# Shaping a minibinder against Lonsdalea Hcp

A phenylalanine sits midway along a β-strand of Hcp, a type VI secretion system secreted protein from Lonsdalea. That strand, a neighbouring helix and nearby loops form the target site for a 78-residue minibinder.

Target sequence: MSNMIYLKLTGKKQGLISSGCSNMNSTGKRFHLSHDNEICVYKLINTLSRDDYDPFRHVDIIKPIDKSTPLLANALNEKERLTCEFFFFRTVEYGRKELYFKFILQNAFLTDIRFIYPNSLLNIDCNPHESISFAYSSAIFEHVKGQTRSLLTGNESVQQSDYI

Starting binder: MSKKKKSEYIVTLRPYSGDVSEEEKEKSRKNLMKKLEEFLDAMEEGNQEKMESIMKEMMDEAKKMGLDVELEEVEKEN

In silico complex, binder last:
């Protein structure tokens, strides 16, 4: 409720993959007029660890199934290079929403797509959703109010060519 | 068995290195888009049986695109 994450997703081959993902026609009556061309992200996990054998860093997100899904399947199949711009909002006074953090993956690609849905024999309040896994070699972290930036690159001790 | 635990289906798509023409990939992508629209309509209607049927069709289209598709069922706690 107090925090919202949106993703603007651009592919080097397909262009703006997140186009139309948060309007009324894409999300089945949920709409965010200010974010029409951005994917709603329910959860984001960025794993930052030292691993001598993994030259990439990884992000996993949980999102609704929407118009981006077939384009993401194609991007996975083609190992399309992606720019992922995550915008973090928080609710402030009078219900106003404020951008406070940006997280940008540069030259990323997909590793997995997972669809999760409930057993049809049980009537539960579990909406179908999907998990998208990205690998990236570089990212930009920006705290908007603090005006601080950092560049995160992949494992500094391992060059990609040495292990491919 | 008098009682079943809640479970979730997880369909995983991964890259696959098979030979699929660009024409077949494009055709399957268009079909997948159409199936997605049907899935969203079924979800809005609350039609669980129809959602499952369409998901199986979406899995078939993903395979035709050249993706590796795996289905598993996972028991859910709570």
């Amino acid at each position: 409720m107090s925090n919202m994450i949106y993703l603007k997703l651009t592919g080097k081959k397909q262009g703006l993959i997140s186009s139309g993902c948060s309007n009324m026609n894409s999300t089945g009556k949920r709409f965010h007029l200010s974010h029409d061309n951005e994917i709603c992200v329910y959860k984001l996990i960025n794993t930052l660890s030292r691993d001598d054998y993994d030259p990439f860093r990884h992000v996993d997100i949980i999102k609704p199934i929407d118009k981006s899904t077939p384009l993401l399947a194609n991007a996975l199949n083609e190992k399309e290079r992606l720019t992922c711009e995550f915008f973090f909002f928080r609710t402030v006074e009078y219900g106003r929403k404020e951008l406070y953090f940006k997280f940008i993956l540069q030259n990323a690609f997909l590793t997995d797509i997972r669809f999760i849905y409930p057993n049809s024999l049980l009537n539960i309040d579990c909406n179908p959703h999907e998990s998208i896994s990205f690998a990236y070699s570089s990212a930009i972290f920006e705290h908007v109010k603090g005006q601080t930036r950092s560049l995160l690159t992949g494992n500094e001790s391992v060059q990609q060519s040495d292990y491919i | 068995m008098s009682k079943k635990k809640k479970s979730e289906y997880i369909v995983t798509l991964r890259p696959y290195s098979g030979d699929v023409s660009e024409e077949e990939k494009e055709k399957s992508r268009k079909n997948l888009m159409k199936k997605l629209e049907e899935f969203l309509d079924a979800m809005e209607e609350g039609n669980q049986e129809k959602m499952e049927s369409i998901m199986k069709e979406m899995m078939d289209e993903a395979k035709k695109m050249g993706l590796d598709v795996e289905l598993e069922e996972v028991e859910k706690e709570n």

All structures and binding effects here come from computation, and only experiments could confirm them. Each round mutates the best binder so far, called the current lead.

## Round 1

How does Ile10→Asp/Met33→Ile, in the binder's first strand and first helix, fare?

It ranks far worse. Ile10 lies against target Arg114 and Ile116, and Met33 against target Pro70, but the mutant has no reliably modelled complex. Aspartate is nonpolar isoleucine's opposite and a poor strand former, which may explain the loss.

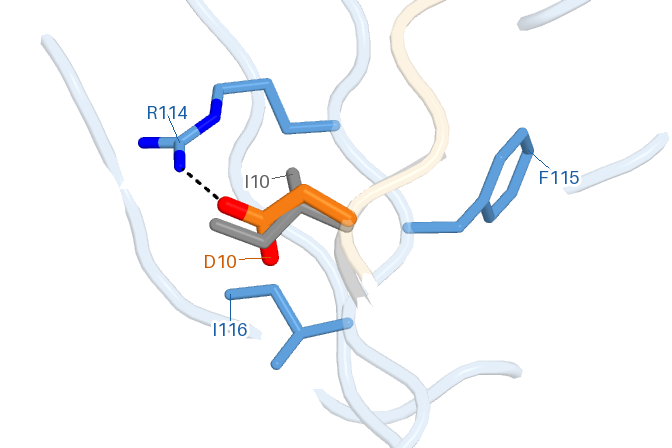
Ile10→Asp beside target Arg114, Phe115 and Ile116, with the old side chain gray, the new one orange and target residues blue. Dashes in these pictures mark polar contacts in a single prediction; the text goes by what most predictions agree on, which may be fewer bonds.

## Round 2

What follows from Pro15→Leu/Gln48→His, in a loop and the second helix?

Predicted affinity decreases. Leu15 extends proline's contact with target Leu76 to Asn77 and Lys79, but His48 gives up glutamine's hydrogen bond to the target Pro118 backbone. Binder Leu13 also leaves target Ile113, so either mutation might disturb the fit.

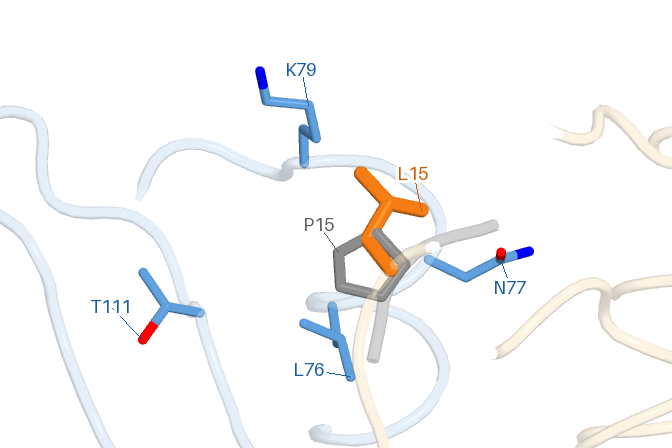
Pro15→Leu with target Leu76, Asn77, Lys79 and Thr111.

## Round 3

Does Tyr16→Leu/Lys76→Met, both in loops, matter?

Computed binding is essentially unchanged, and the lead stays. Either side chain at 16 only grazes target Asn77, and neither at 76 holds a steady contact. Both positions appear peripheral.

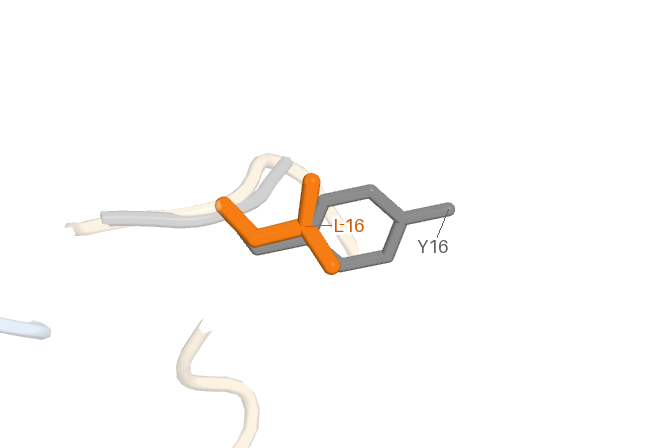
Tyr16→Leu, with no target residue near enough to draw.

## Round 4

What about Val11→Leu/Pro15→Trp, in the first strand and the following loop?

Computed binding goes down sharply. Leu11 keeps valine's backbone pairing and packing with target Phe115, while Trp15 adds a hydrogen bond to the target Asn77 backbone. Binder Leu13 again loses target Ile113, suggesting that extra bulk nearby, or losing proline's rigidity, unsettles the strand.

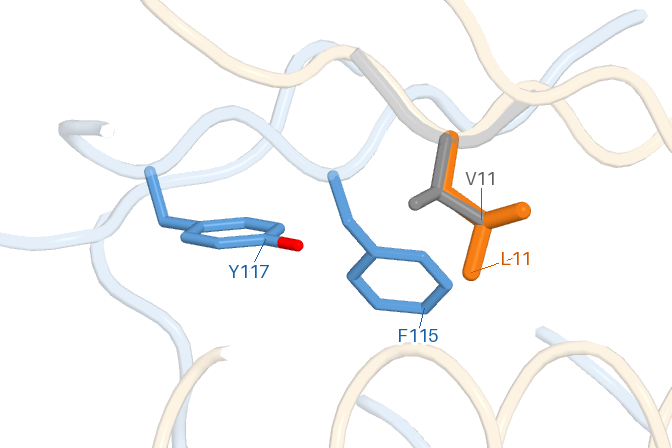
Val11→Leu beside target Phe115 and Tyr117.

## Round 5

How does Leu13→Val/Phe39→Ile, in the first strand and first helix, compare?

It ranks far below the current lead. Val13 keeps its backbone bond to target Ile113 but no longer packs against that side chain. Ile39 trades target Ile65 and Pro128 for Tyr117. Both replacements are smaller and may leave gaps.

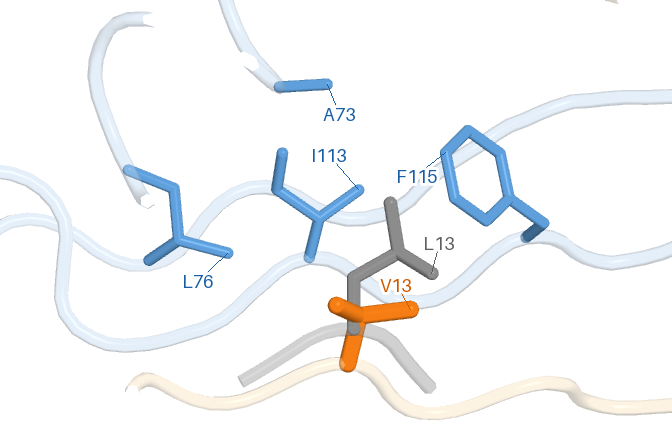
Leu13→Val among target Ala73, Leu76, Ile113 and Phe115.

## Round 6

What does Lys25→Arg/Phe39→Tyr do in the first helix?

It is predicted to impair binding severely. Arg25 retains the salt bridge to target Glu78, and Tyr39 still meets target Ile65 and Pro128. Binder Gln48 loses its bond to target Pro118, but the contacts hardly explain so large a drop.

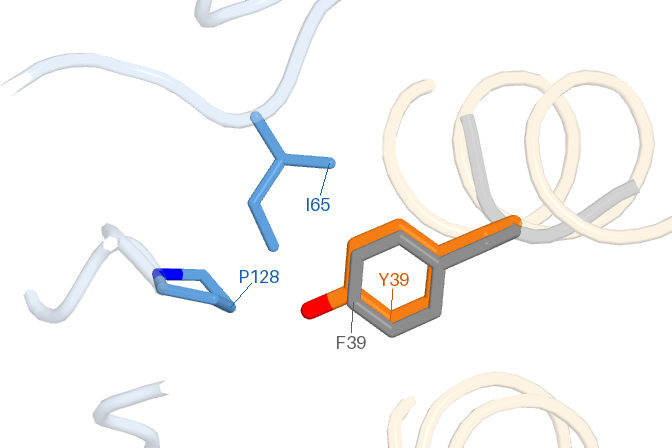
Phe39→Tyr with target Ile65 and Pro128.

## Round 7

What happens with Met65→Ala/Leu67→Val, at the second helix's end and just beyond?

Predicted affinity decreases steeply. Together, the original side chains cover Ala73, Asn74, Leu76 and Asn77 on the target helix. Shortening both probably strips away that cover, and no dependable binding arrangement emerges.

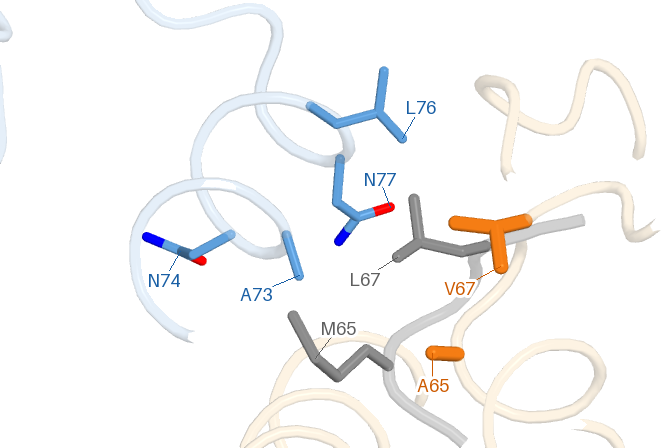
Met65→Ala/Leu67→Val facing target Ala73, Asn74, Leu76 and Asn77.

## Round 8

Where does Lys6→Met/Thr12→Asp, in the opening loop and first strand, rank?

It ranks much worse. Position 6 has no steady contact either way. Asp12 still touches target Arg114, as threonine does, but brings negative charge close to target Asp112, a plausible source of repulsion. Binder Ile10 also loses target Ile116.

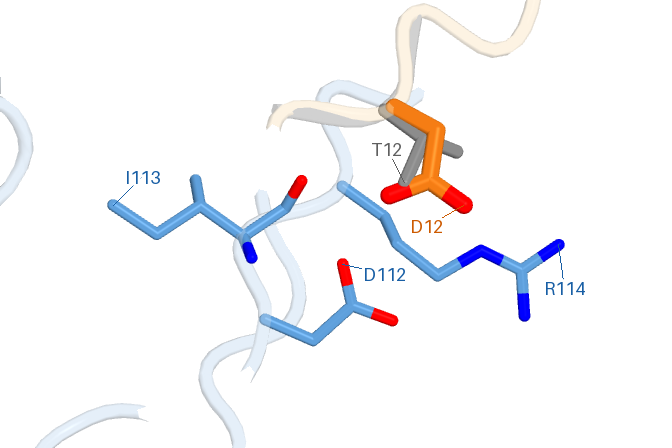
Thr12→Asp beside target Asp112, Ile113 and Arg114.

## Round 9

How does the first helix respond to Met33→Ile/Met43→Tyr?

The ranking barely moves, so neither mutation is kept. Ile33 preserves contact with target Pro70. Tyr43 keeps target Pro128, reaches Leu121 and hydrogen-bonds to Asn127, without net benefit. Tolerance of Ile33 here points to Asp10 as the likelier problem in round 1.

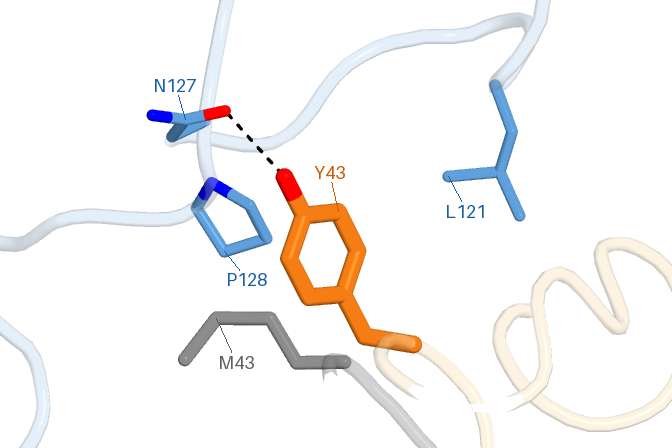
Met43→Tyr with target Leu121, Asn127 and Pro128.

## Round 10

What is the effect of Leu13→Ile/Glu73→Asp, one in each binder strand?

Computed binding goes down heavily. Position 73 only brushes target Asn119 in either form. Ile13 keeps its backbone pairing and target Phe115, but swaps packing on Ile113 for Leu76. Like valine, isoleucine branches next to the backbone, so shape may matter more than size.

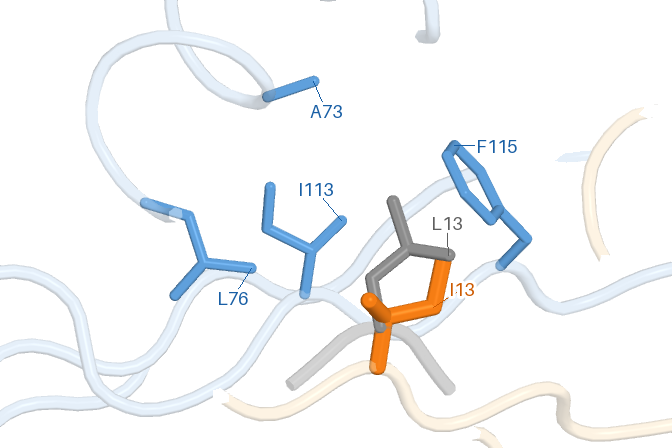
Leu13→Ile among target Ala73, Leu76, Ile113 and Phe115.

## Round 11

What comes of Lys6→Ile/Phe39→Gln, in the opening loop and first helix?

Predicted affinity holds about level, leaving the lead unchanged. Ile6 gains a backbone hydrogen bond with target Asn119. Gln39 leaves target Ile65 and Pro128 and hydrogen-bonds to Tyr117. These bonds may offset lost packing, so an aromatic ring at 39 seems dispensable.

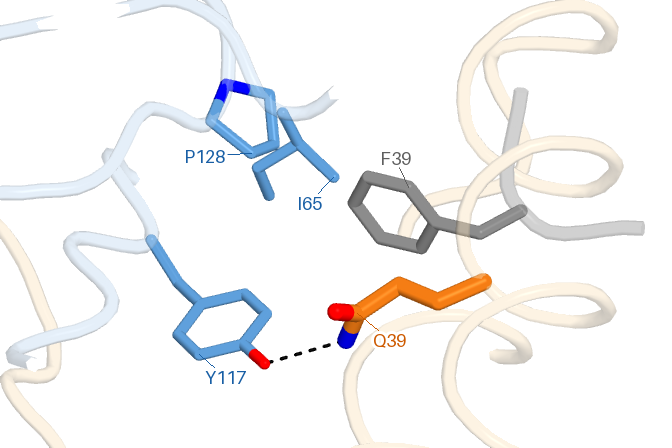
Phe39→Gln with target Ile65, Tyr117 and Pro128.

## Round 12

How does Glu8→Val/Glu52→Asp, in the first strand and second helix, perform?

It is predicted to improve binding and becomes the current lead. Val8 adds target Tyr117 and Cys126 to glutamate's contact with Ile116, while the shorter Asp52 mostly withdraws from target Tyr117. A strand-favouring, nonpolar valine plausibly suits this patch, though neither mutation is tested alone.

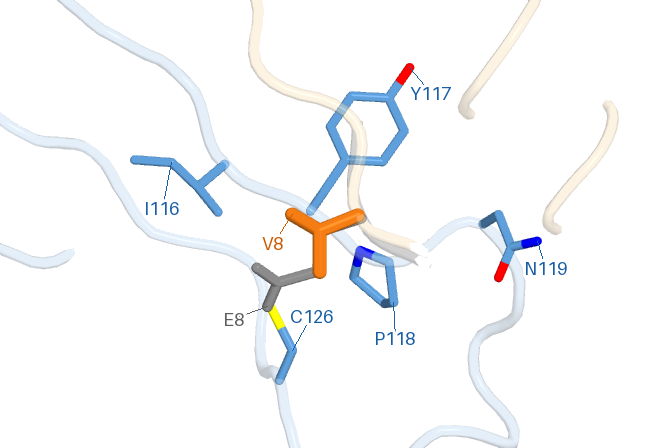
Glu8→Val near target Ile116, Tyr117 and Cys126.

## Round 13

What does Leu13→Val/Arg29→Tyr, in the first strand and first helix, bring?

The design ranks far worse. The lead's Leu13 rests on target Ile113 and Phe115, and its Arg29 on target Asn74, whereas the mutant's placement is uncertain. This fits the earlier results at 13, although Tyr29 may contribute.

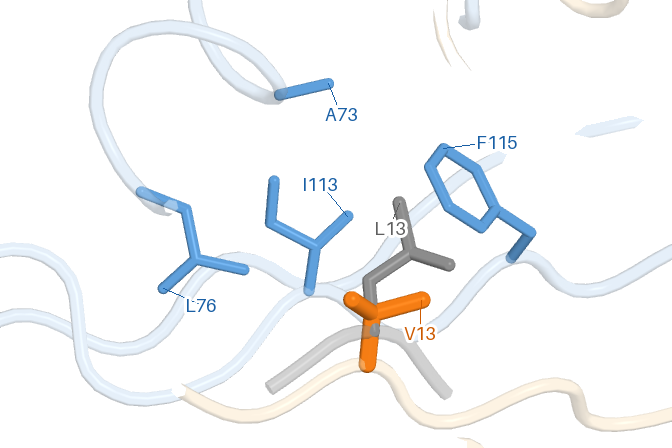
Leu13→Val with target Ala73, Leu76, Ile113 and Phe115.

## Round 14

How do the loop mutations Lys6→Leu/Lys76→Glu fare?

Computed binding goes down. Leu6 still touches target Asn123 but loses the salt bridge that this lead's Lys6 makes with target Asp125. Glu76 loses a faint contact with the same aspartate. Charge may matter here, although earlier leads tolerate an uncharged residue at either position.

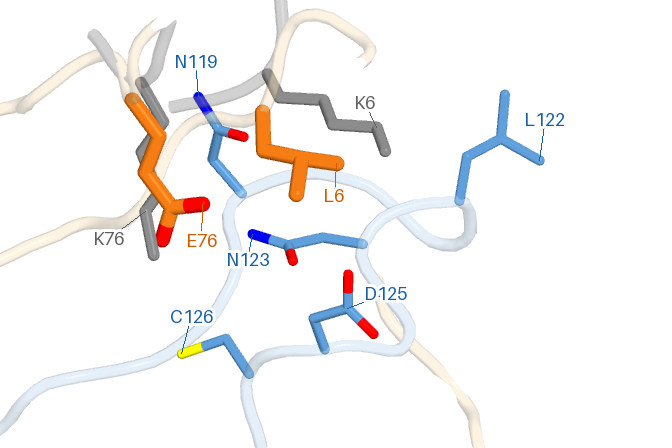
Lys6→Leu/Lys76→Glu near target Asn119, Asn123, Asp125 and Cys126.

## Round 15

What results from Leu36→Asn/Leu40→Met, a turn apart in the first helix?

Predicted affinity increases, and both mutations enter the current lead. Asn36 gives up leucine's contact with target Ile65, keeps Pro70, adds Thr69 and hydrogen-bonds to the Asp66 backbone. Met40 retains target Ile65 and also reaches Asp66. The pair may suit a loop offering both polar backbone and nonpolar surface.

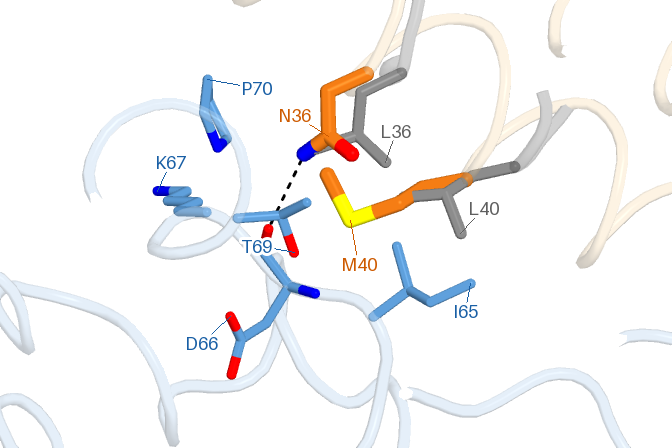
Leu36→Asn/Leu40→Met against target Ile65, Asp66, Thr69 and Pro70.

## Round 16

How does Pro15→Asp/Phe39→Asp, in a loop and the first helix, compare?

It is predicted to impair binding greatly. Pro15 contacts target Leu76 and Phe39 target Ile65, but the mutant yields no trustworthy complex. Placing charges against these nonpolar residues is probably costly.

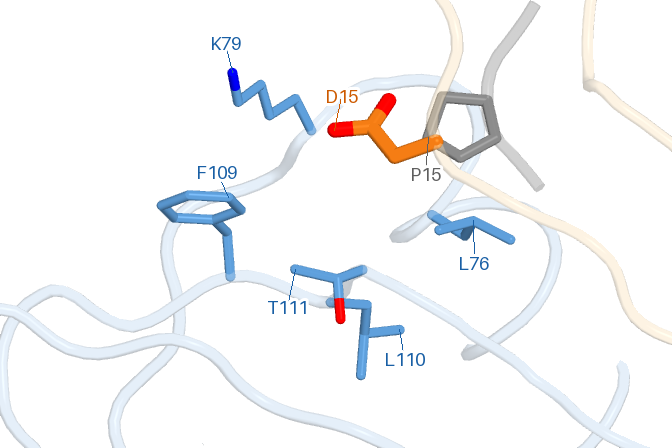
Pro15→Asp near target Leu76, Lys79, Phe109 and Thr111.

## Round 17

What happens with Asn36→Leu/Met51→Ser, one in each helix?

Predicted affinity decreases sharply. Leu36 regains target Ile65 but forfeits the Asp66 hydrogen bond, and small Ser51 loses methionine's packing on target Tyr117 and Leu121. Earlier leads carry Leu36, so the missing methionine probably contributes.

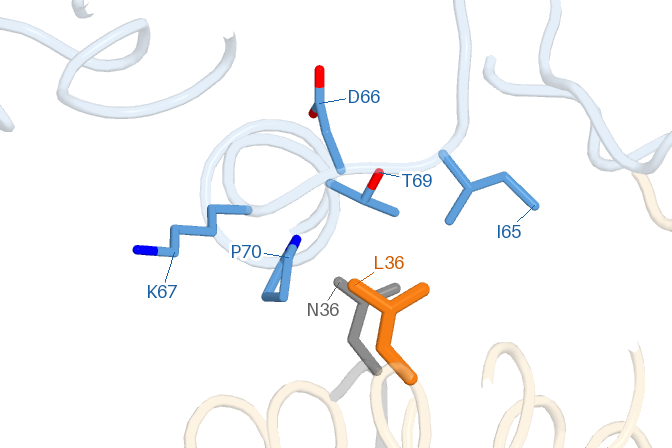
Asn36→Leu with target Ile65, Asp66, Thr69 and Pro70.

## Round 18

Where does Leu32→Ile/Met55→Leu, also one in each helix, rank?

It ranks far worse. Ile32 still meets target Pro70, while Leu55 keeps target Tyr117 but loses Phe115. Methionine's longer, flexible chain may be needed to span both rings, though Ile32 could also strain its helix.

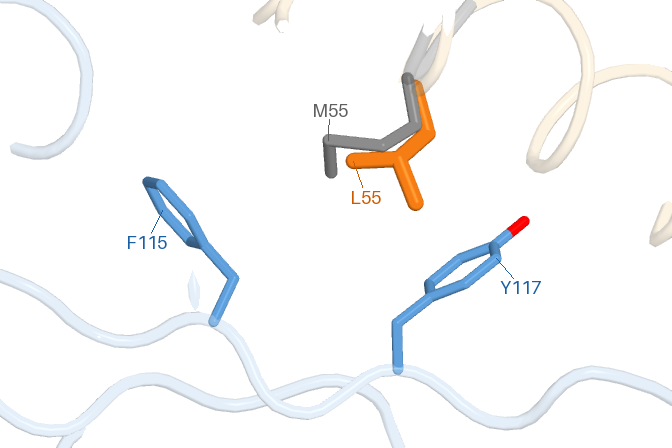
Met55→Leu beside target Phe115 and Tyr117.

## What this target wants

The best design comes from round 15, carries Glu8→Val/Leu36→Asn/Leu40→Met/Glu52→Asp, and ranks far better than the start, with a confidently predicted interface.

Final binder: MSKKKKSVYIVTLRPYSGDVSEEEKEKSRKNLMKKNEEFMDAMEEGNQEKMDSIMKEMMDEAKKMGLDVELEEVEKEN

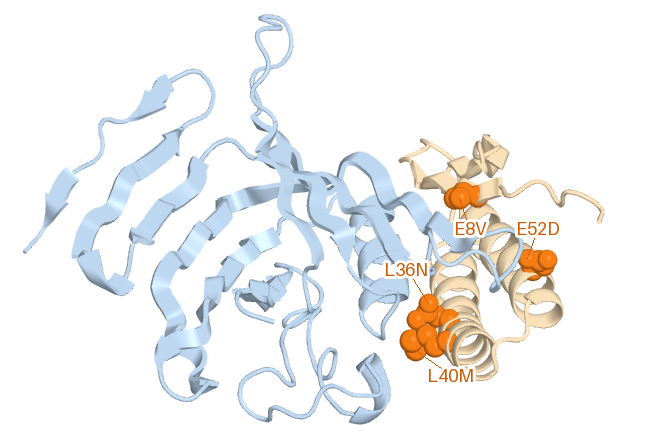
The final complex, with the target pale blue, the binder pale orange and side chains that differ from the start as orange spheres.

The predictions favor a binder strand whose residues 7, 9, 11 and 13 pair with the backbone of target Asn119, Tyr117, Phe115 and Ile113. They favor nonpolar side chains at binder positions 8 and 10, leucine at 13 and proline at 15.

Around that strand, they favor binder Met51 and Met55 over the target's aromatic rings, and Met65 and Leu67 against its helix. Binder Asn36 supplies a hydrogen bond to the target Asp66 backbone, with Met40 packing alongside.

They disfavor aspartate at binder positions 10, 12, 15 and 39, valine or isoleucine at 13, and shorter side chains at 51, 55, 65 and 67. Because mutations come in pairs, each single-position preference remains an inference.